# Editing a nanobody against a putative pre-16S rRNA nuclease

The target is a putative pre-16S rRNA nuclease from the thermophilic bacterium Carboxydothermus hydrogenoformans. Its site combines a short strand and adjoining loop with C-terminal helices rich in leucine and lysine.

Target sequence: MKVLGLDVGDKKIGVALSDELGLTAQGLTVIYRTSLKKDLEEIKKIIDLHHVTEVVIGYPRNMNGTAGPRAELVKRFARELYKFTGIKPVFWDERLSTVEAEKLLISGDISRRKRKKVIDKLAATLILSGYLNYKSKN

Starting nanobody (VHH, 123 residues): EVQLVESGGGLVQPGRSLTLSCAASGFTFSNYLSGWYRQAPGKQRELVAAIGRGNTSYADSVKGRFTISRDNAKNSIYLQMNSLRPEDTALYYCAINRVRLDGDSLIISRAYWGQGTQVTVSS

This is the structural model for those sequences.
Amino acid sequence: MKVLGLDVGDKKIGVALSDELGLTAQGLTVIYRTSLKKDLEEIKKIIDLHHVTEVVIGYPRNMNGTAGPRAELVKRFARELYKFTGIKPVFWDERLSTVEAEKLLISGDISRRKRKKVIDKLAATLILSGYLNYKSKN
Amino acid sequence: EVQLVESGGGLVQPGRSLTLSCAASGFTFSNYLSGWYRQAPGKQRELVAAIGRGNTSYADSVKGRFTISRDNAKNSIYLQMNSLRPEDTALYYCAINRVRLDGDSLIISRAYWGQGTQVTVSS
């Protein structure tokens, strides 16, 4: 069964999906937010289509490691996702910033044009990749 | 199985230098994106430096002071840390993964991580 990774932003939700064995994270799509209900409906369709059994959401922290105002918005999103889907999301806070993510792509020899195509999915993909590594150890 | 072993950490005074090493078995570094990450107490893990086939990247906070390198014959990567500061105090991890595009799909392998080596910079 597959794991879904979410990067919940103000305007966009990045979506990543694992393989069946939890060995890779694939950037799947970007949801362009309109309303909470419609956002959740799109996520539910993805969950049902791919037989998702676990959802991980990136948990934003301030630079000093404390929870900020955005963390509260993400917590509210997670509660509504749980109500809507029946899947209680797991939070994962060990992720790269957008700046760090782009530096990683540069080192991986991904061109500027290609980086622009995938940057909106990258955070979700890295959140999921990190979670899969944690899960494989435990 | 891939195994990563970091070494070279320790307690040092500000302004001094250290070299971290990461030795790998079970794979060939030239086929993977490799990097150093660090995590200070109470902070998120951050990318310090990354090296691919021909490109390197550095966190802004270490640029000009730290240098990543790879020795394919020894199947190792290194982090040369100069002009160390107390804020560089952290657990430093070596990690590898593969980042590729399959068409327009971004695919990132599960990362392989070492156990970490502690660097403490204090007077």

Nothing here is measured: structures and outcomes alike are predictions. Numbering runs sequentially along each chain, without an antibody scheme. Every edit is made in the binder, and each design is compared with its parent, the best design so far.

## Design 1: p.Arg53Gly and p.Val99Ile

With p.Arg53Gly and p.Val99Ile applied, binding is predicted to be maintained. In CDR2, Arg53 only grazes target Ser107 and Asp109, while glycine makes a backbone hydrogen bond to Asp109. In CDR3, either residue at 99 merely brushes target Leu105 and Ile110. Both positions seem peripheral in this pose, and the parent stays.

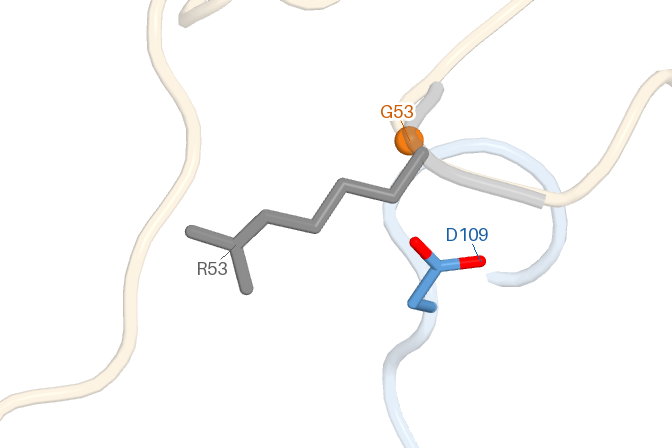
The p.Arg53Gly edit beside target Asp109, with the old side chain gray, the new residue orange and the target blue. These views use one predicted model apiece and draw its polar contacts as dashes; only those that persist from model to model count as bonds in the text.

## Design 2: p.Arg53Asn and p.Ser57Leu

Relative to the parent, p.Arg53Asn with p.Ser57Leu is predicted to strongly favor complex formation. The pose shifts, and binder Asn53 now lies against target Leu104 and hydrogen-bonds to its backbone. Nearby in CDR2, position 57 trades serine's hydrogen bonds with target Lys103 and Ser107 for packing against Leu96, Glu100 and Leu104. Framework Glu46 also escapes the like charge of target Glu100.

The reseating may explain the gain, but neither edit can take the credit alone. Both are carried forward.

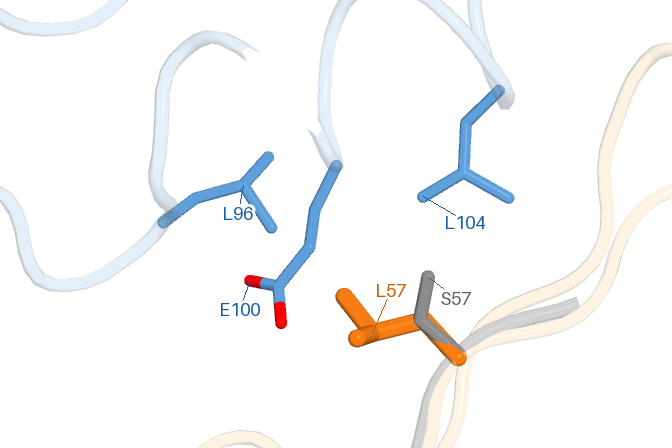
The p.Ser57Leu edit near target Leu96, Glu100 and Leu104, with the old binder superposed on the new pose.

## Design 3: p.Ser109Trp

The p.Ser109Trp edit gives a better predicted binder. In CDR3, Ser109 hardly reaches target Leu23, Thr24, Ser129 and Asn133, whereas tryptophan rests on Thr24. The broad indole probably covers strand surface that serine leaves open. This design becomes the parent.

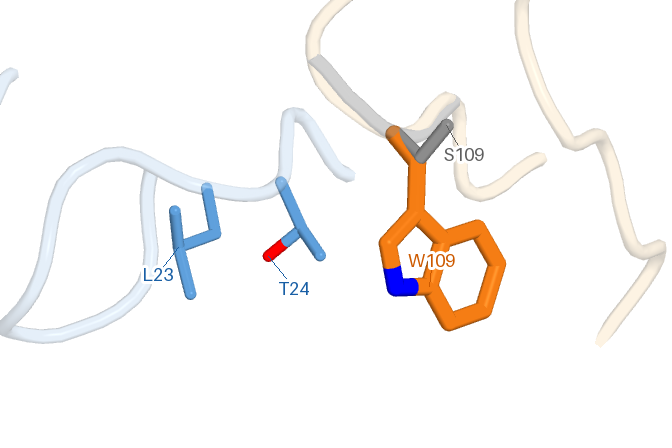
The p.Ser109Trp edit with target Leu23 and Thr24.

## Design 4: p.Ile107Gln

Introduced into this binder, p.Ile107Gln is neutral for predicted binding. Ile107 of CDR3 lies across target Thr24 and Gln26. Glutamine loses Thr24 but stays against Gln26 and hydrogen-bonds to it, so the polar contact may offset the lost packing. The edit is not kept.

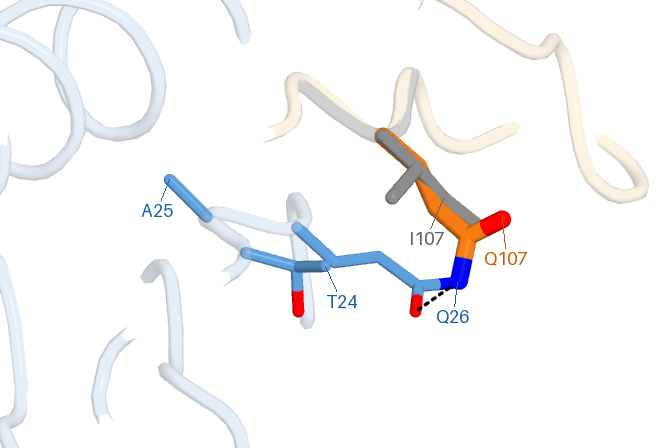
The p.Ile107Gln edit beside target Thr24, Ala25 and Gln26.

## Design 5: p.Val99Met and p.Asp104Ile

Here p.Val99Met and p.Asp104Ile sharply lower predicted binding. In the parent's CDR3, Val99 touches target Leu105, while Asp104 leans on target Lys117 and holds Lys121 through a salt bridge and a backbone hydrogen bond. The variant has no reliable pose, and this pair alone cannot apportion the loss. Both edits are dropped.

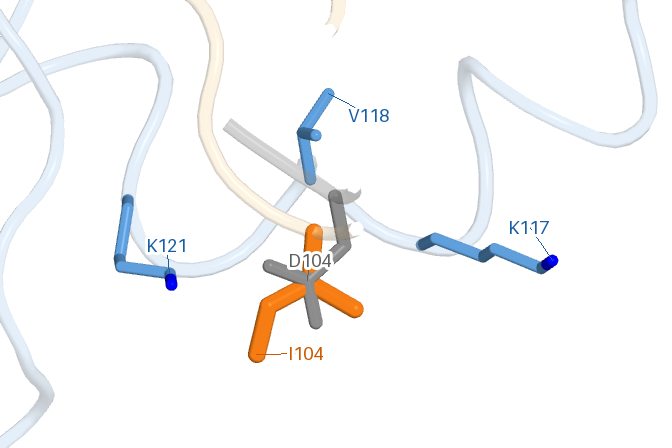
The p.Asp104Ile edit of this pair, with target Lys117, Val118 and Lys121.

## Design 6: p.Asp104Ile

With only p.Asp104Ile applied, binding is expected to be greatly reduced. Again no dependable pose emerges, so this edit suffices for a large loss without Met99. Replacing a carboxylate with a branched hydrocarbon presumably leaves target Lys121 without its charge partner. The parent stands.

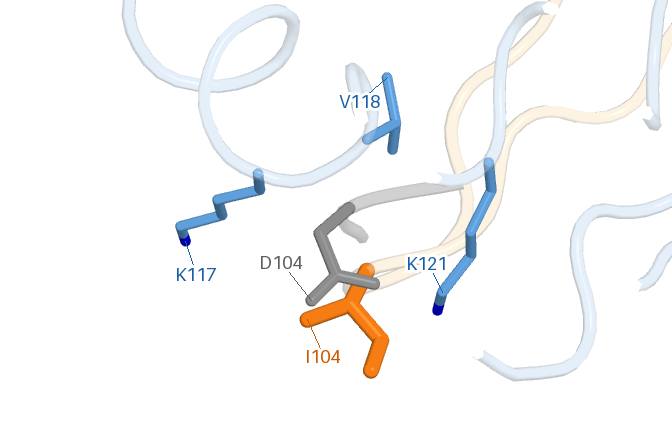
The lone p.Asp104Ile edit near target Lys117, Val118 and Lys121.

## Design 7: p.Ile107Leu and p.Ile108Trp

Compared with the parent, p.Ile107Leu with p.Ile108Trp strongly disfavors the modelled complex. Binder Ile107 normally covers target Thr24 and Gln26, while Ile108 pairs its backbone with target Ala25 and tucks against Thr125 and Ser129. Tryptophan may be too large for that space between strand and helix, but the new pose is uncertain and leucine could contribute. Neither edit is retained.

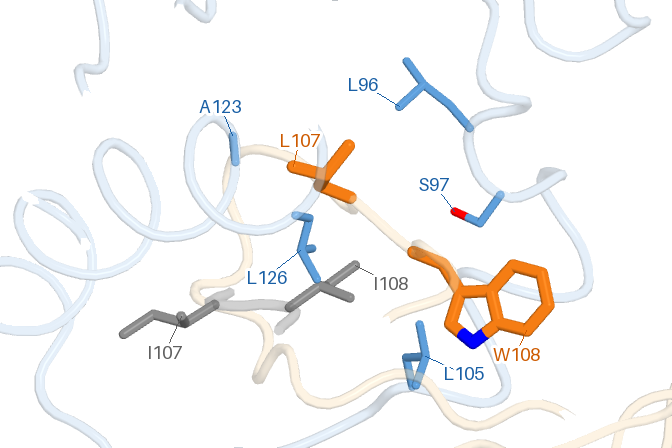
The p.Ile108Trp and p.Ile107Leu edits with target Leu96, Ser97, Leu105, Ala123 and Leu126, the old binder overlaid on the new pose.

## Design 8: p.Leu57Ala

The p.Leu57Ala edit yields a slightly better binder in the prediction. Leucine spans target Leu96, Glu100 and Leu104, and alanine keeps only Glu100. Bulk is apparently unnecessary here, though the contacts do not explain why less of it helps. Ala57 is carried forward.

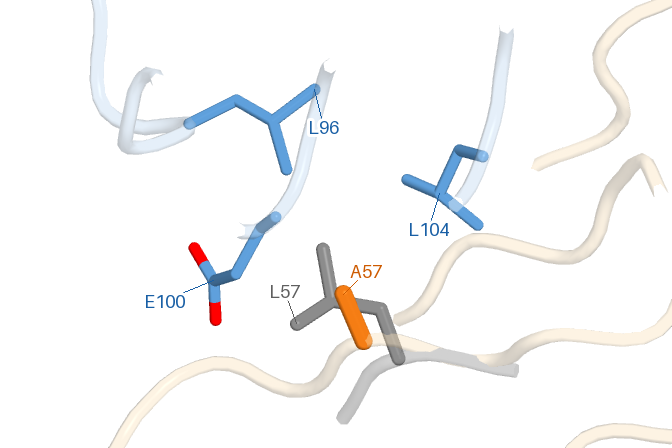
The p.Leu57Ala edit with target Leu96, Glu100 and Leu104.

## Design 9: p.Gly103Glu

Introduced into CDR3, p.Gly103Glu is a major setback for predicted binding. The glycine backbone hydrogen-bonds to target Lys114, and an acid might seem suited to that neighborhood. Yet the variant cannot be placed with confidence, which leaves the cause unresolved. Glycine stays.

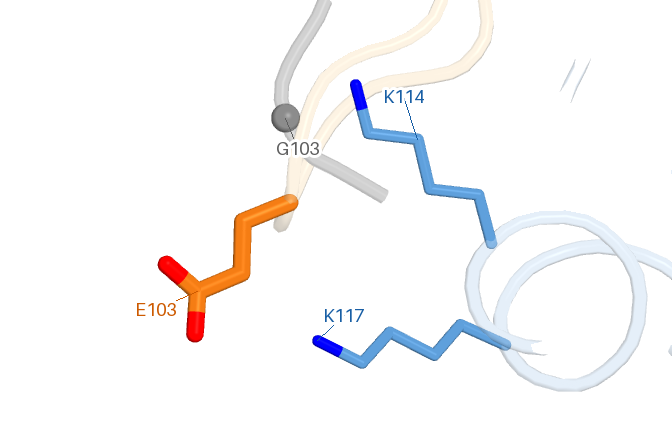
The p.Gly103Glu edit near target Lys114 and Lys117.

## Design 10: p.Thr56Ile

Here p.Thr56Ile lowers computed binding. Both side chains at this CDR2 position only skim target Leu104, and the variant even adds packing elsewhere, including framework Gln44 on target Trp92. The contacts do not account for the loss. The edit is discarded.

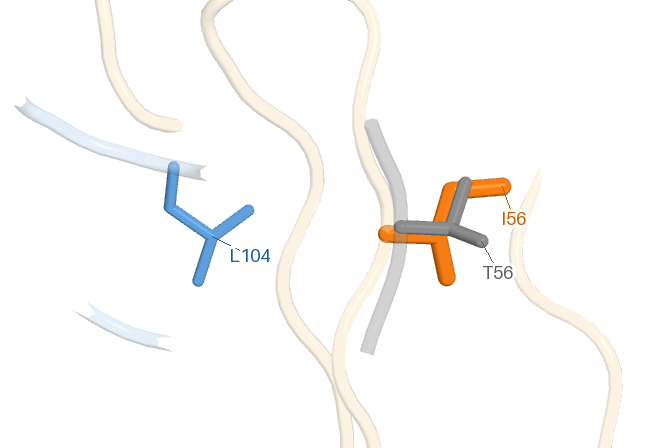
The p.Thr56Ile edit beside target Leu104.

## Design 11: p.Gly103Asp and p.Asp104Ala

With p.Gly103Asp and p.Asp104Ala applied, predicted binding is much reduced. The binder's acid effectively moves back one residue, where it scarcely reaches target Lys117, and the bonds to target Lys114 and Lys121 disappear. The pose shifts, bringing framework residues onto target Pro60 and Met63. An acid at 103 apparently cannot stand in for one at 104, and the parent is retained.

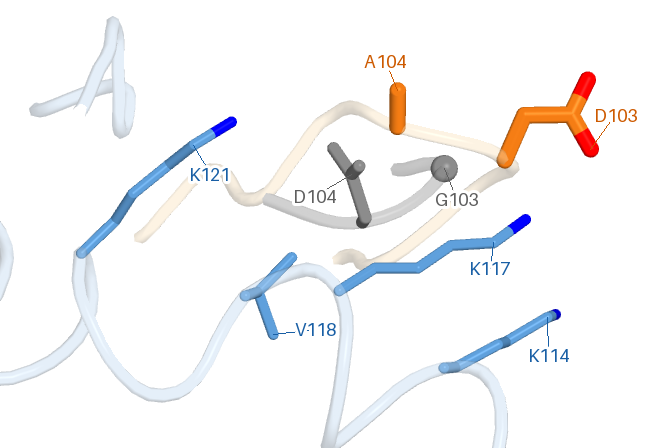
The p.Asp104Ala and p.Gly103Asp edits with target Lys114, Lys117, Val118 and Lys121.

## Design 12: p.Gly103Asp

Relative to the parent, p.Gly103Asp alone seems to leave predicted complex formation unaffected. Aspartate preserves the backbone hydrogen bond to target Lys114, which points to p.Asp104Ala as the likely problem in the preceding pair. It also suggests that glutamate's penalty reflects its extra length more than its charge or a strict need for glycine. The edit is not adopted.

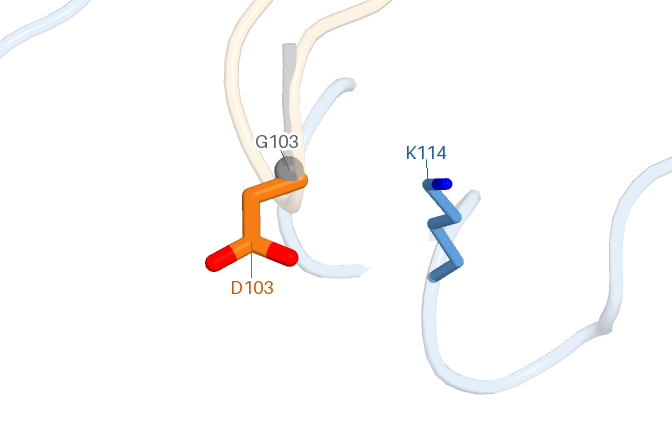
The p.Gly103Asp edit beside target Lys114.

## Design 13: p.Asn53Val

The p.Asn53Val edit makes a worse predicted binder. In the current parent, Asn53 rests on target Leu104 and hydrogen-bonds to the backbone of target Lys103 and Ile106. Valine keeps just a glancing contact with Leu104, and its lack of a polar group probably accounts for the loss. Asparagine stays.

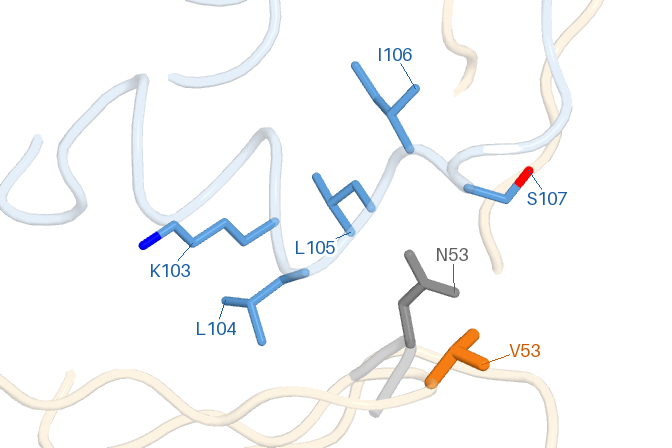
The p.Asn53Val edit along target Lys103 through Ser107.

## Design 14: p.Ile108Met

Introduced into this binder, p.Ile108Met is a neutral change for modelled binding. Methionine preserves the backbone pairing with target Ala25 and the packing against Thr125 and Ser129, and also reaches target Leu105. A flexible hydrophobe of similar volume seems to fit without advantage, so isoleucine is kept.

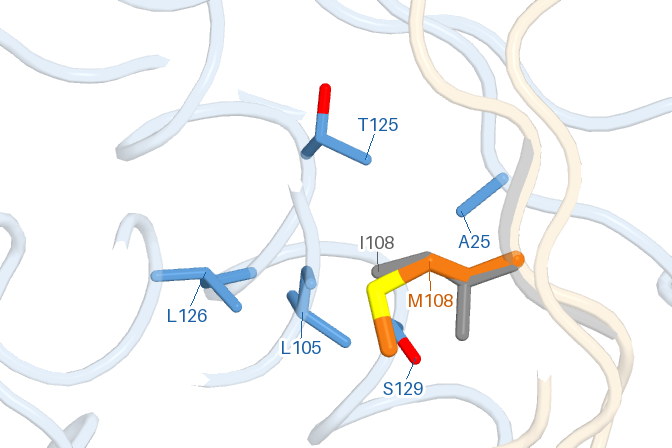
The p.Ile108Met edit among target Ala25, Leu105, Thr125, Leu126 and Ser129.

## Design 15: p.Leu101Met

Here p.Leu101Met keeps predicted binding steady. Leu101 of CDR3 nestles against target Ile110, Lys114 and Val118, while methionine retains only Val118. Either the position is forgiving, or new contacts between framework Arg45 and the target's C-terminal end compensate. The parent is unchanged.

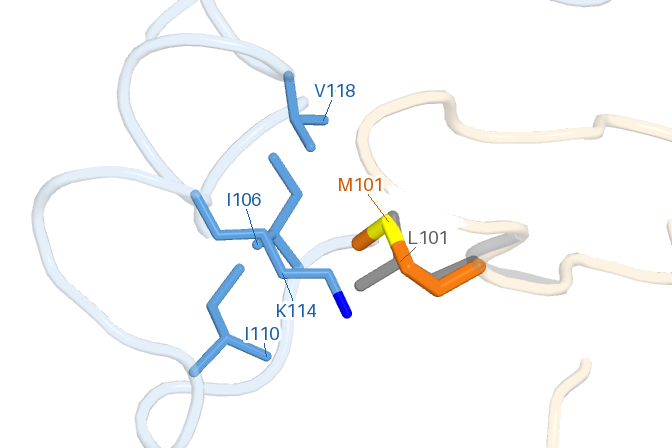
The p.Leu101Met edit with target Ile106, Ile110, Lys114 and Val118.

## Design 16: p.Ser105Leu

With p.Ser105Leu applied, binding is expected to be reduced. Ser105 of CDR3 sits against target Gln26 and Gly27, linking strand and helix through hydrogen bonds to the Gly27 backbone and Lys121. Leucine makes no persistent target contact, suggesting that this spot suits a small polar group. Serine is retained.

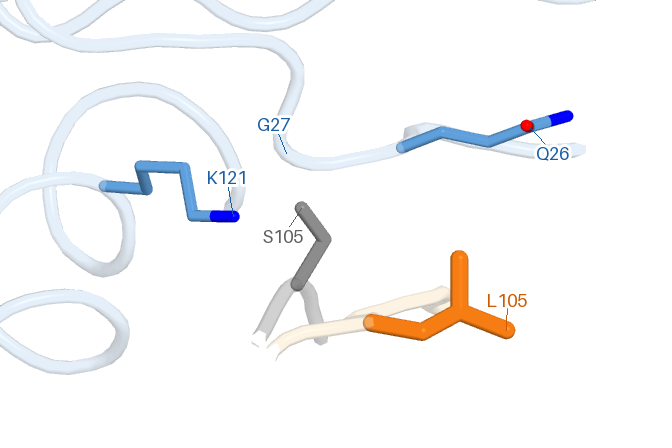
The p.Ser105Leu edit near target Gln26, Gly27 and Lys121.

## Design 17: p.Asn53Arg

Against the parent, p.Asn53Arg leaves computed complex formation about the same. The restored arginine lies along target Leu104 through Ser107 and bonds to the Leu105 backbone, in place of asparagine's bonds to Lys103 and Ile106. In this pose, reaching the target backbone seems to matter more than having asparagine itself.

Binder Asp104 also loses its salt bridge at no net cost, so that bond may not be the whole of its role. The edit is not carried forward.

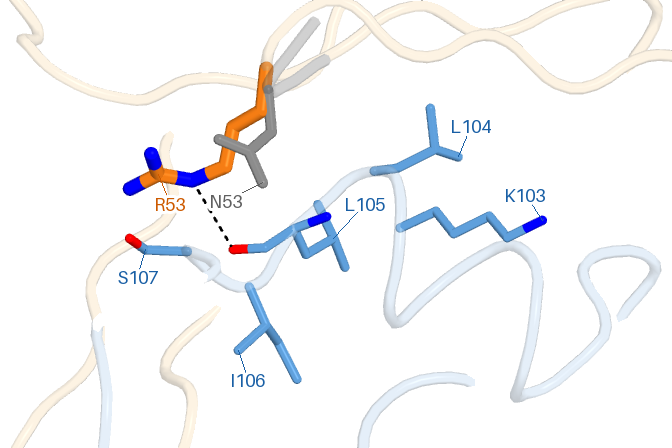
The p.Asn53Arg edit along target Lys103 through Ser107.

## Design 18: p.Asn97Tyr

The p.Asn97Tyr edit produces a far worse predicted binder. Asn97, at the base of CDR3, only brushes target Ser129 and Asn133, and the tyrosine variant has no trustworthy pose. The ring might crowd the target helix or disturb the binder's loop, though the contacts cannot tell us. The edit is dropped.

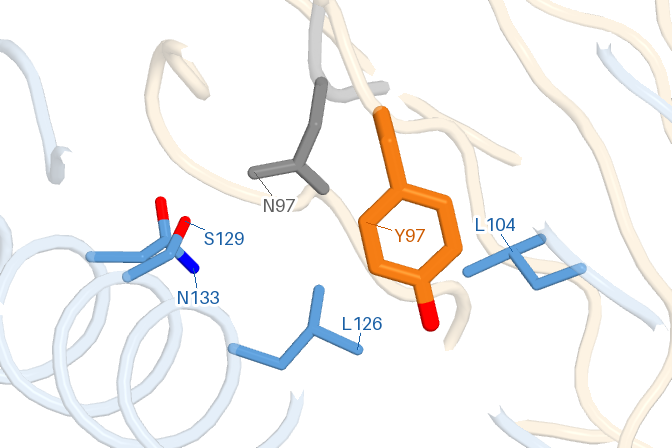
The p.Asn97Tyr edit with target Leu104, Leu126, Ser129 and Asn133.

## Design 19: p.Ile107Gln

Introduced into the Ala57 parent, p.Ile107Gln is a setback for predicted binding. Glutamine again exchanges packing on target Thr24 for a hydrogen bond to Gln26. This time binder Ser105 also loses its packing against target Gly27, and binder Asn53 rearranges its contacts. Since the edit is neutral alongside Leu57, its effect seems to depend on the background. Isoleucine stays.

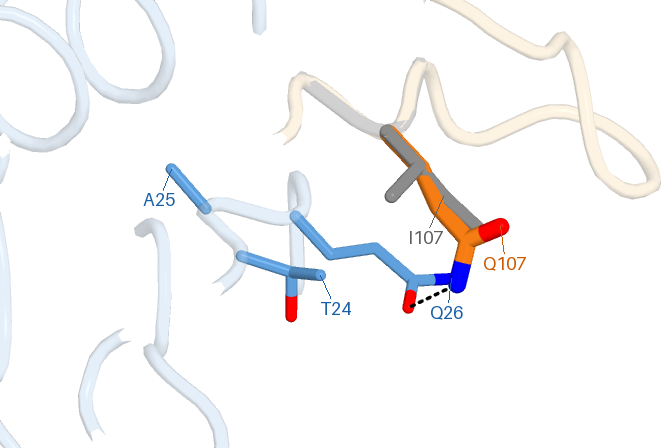
The p.Ile107Gln edit with target Thr24, Ala25 and Gln26.

## The resulting binder: p.Arg53Asn, p.Ser57Ala and p.Ser109Trp

Design 8 is the best overall. It is predicted to bind far better than the starting nanobody, with moderate confidence in the modelled interface.

Final sequence: EVQLVESGGGLVQPGRSLTLSCAASGFTFSNYLSGWYRQAPGKQRELVAAIGNGNTAYADSVKGRFTISRDNAKNSIYLQMNSLRPEDTALYYCAINRVRLDGDSLIIWRAYWGQGTQVTVSS

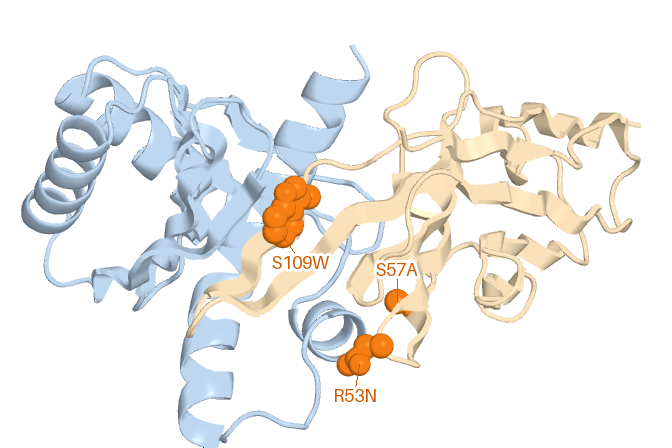
The whole final complex, with the target pale blue, the binder pale orange and the side chains that differ from the start as orange spheres.

## What this target wants from a binder

The predictions favor a CDR3 that runs along the target strand, with the backbones of binder Leu106, Ile108 and Arg110 paired to target Gly27, Ala25 and Leu23. On that scaffold they prefer isoleucine at 107, a medium hydrophobe such as isoleucine or methionine at 108, and tryptophan over serine at 109. Facing target Lys121, they favor aspartate at binder position 104 and a small hydrogen-bonding serine at 105.

In CDR2, the models favor a residue at 53 that can hydrogen-bond to the target backbone, either asparagine or arginine. Threonine is preferred to isoleucine at 56, and alanine is enough at 57.

They disfavor nonpolar replacements at binder positions 53, 104 and 105, glutamate at 103, tyrosine at 97, and the combination of Leu107 with Trp108. As positions 56 and 97 show, a residue that hardly contacts the target is not necessarily free to change.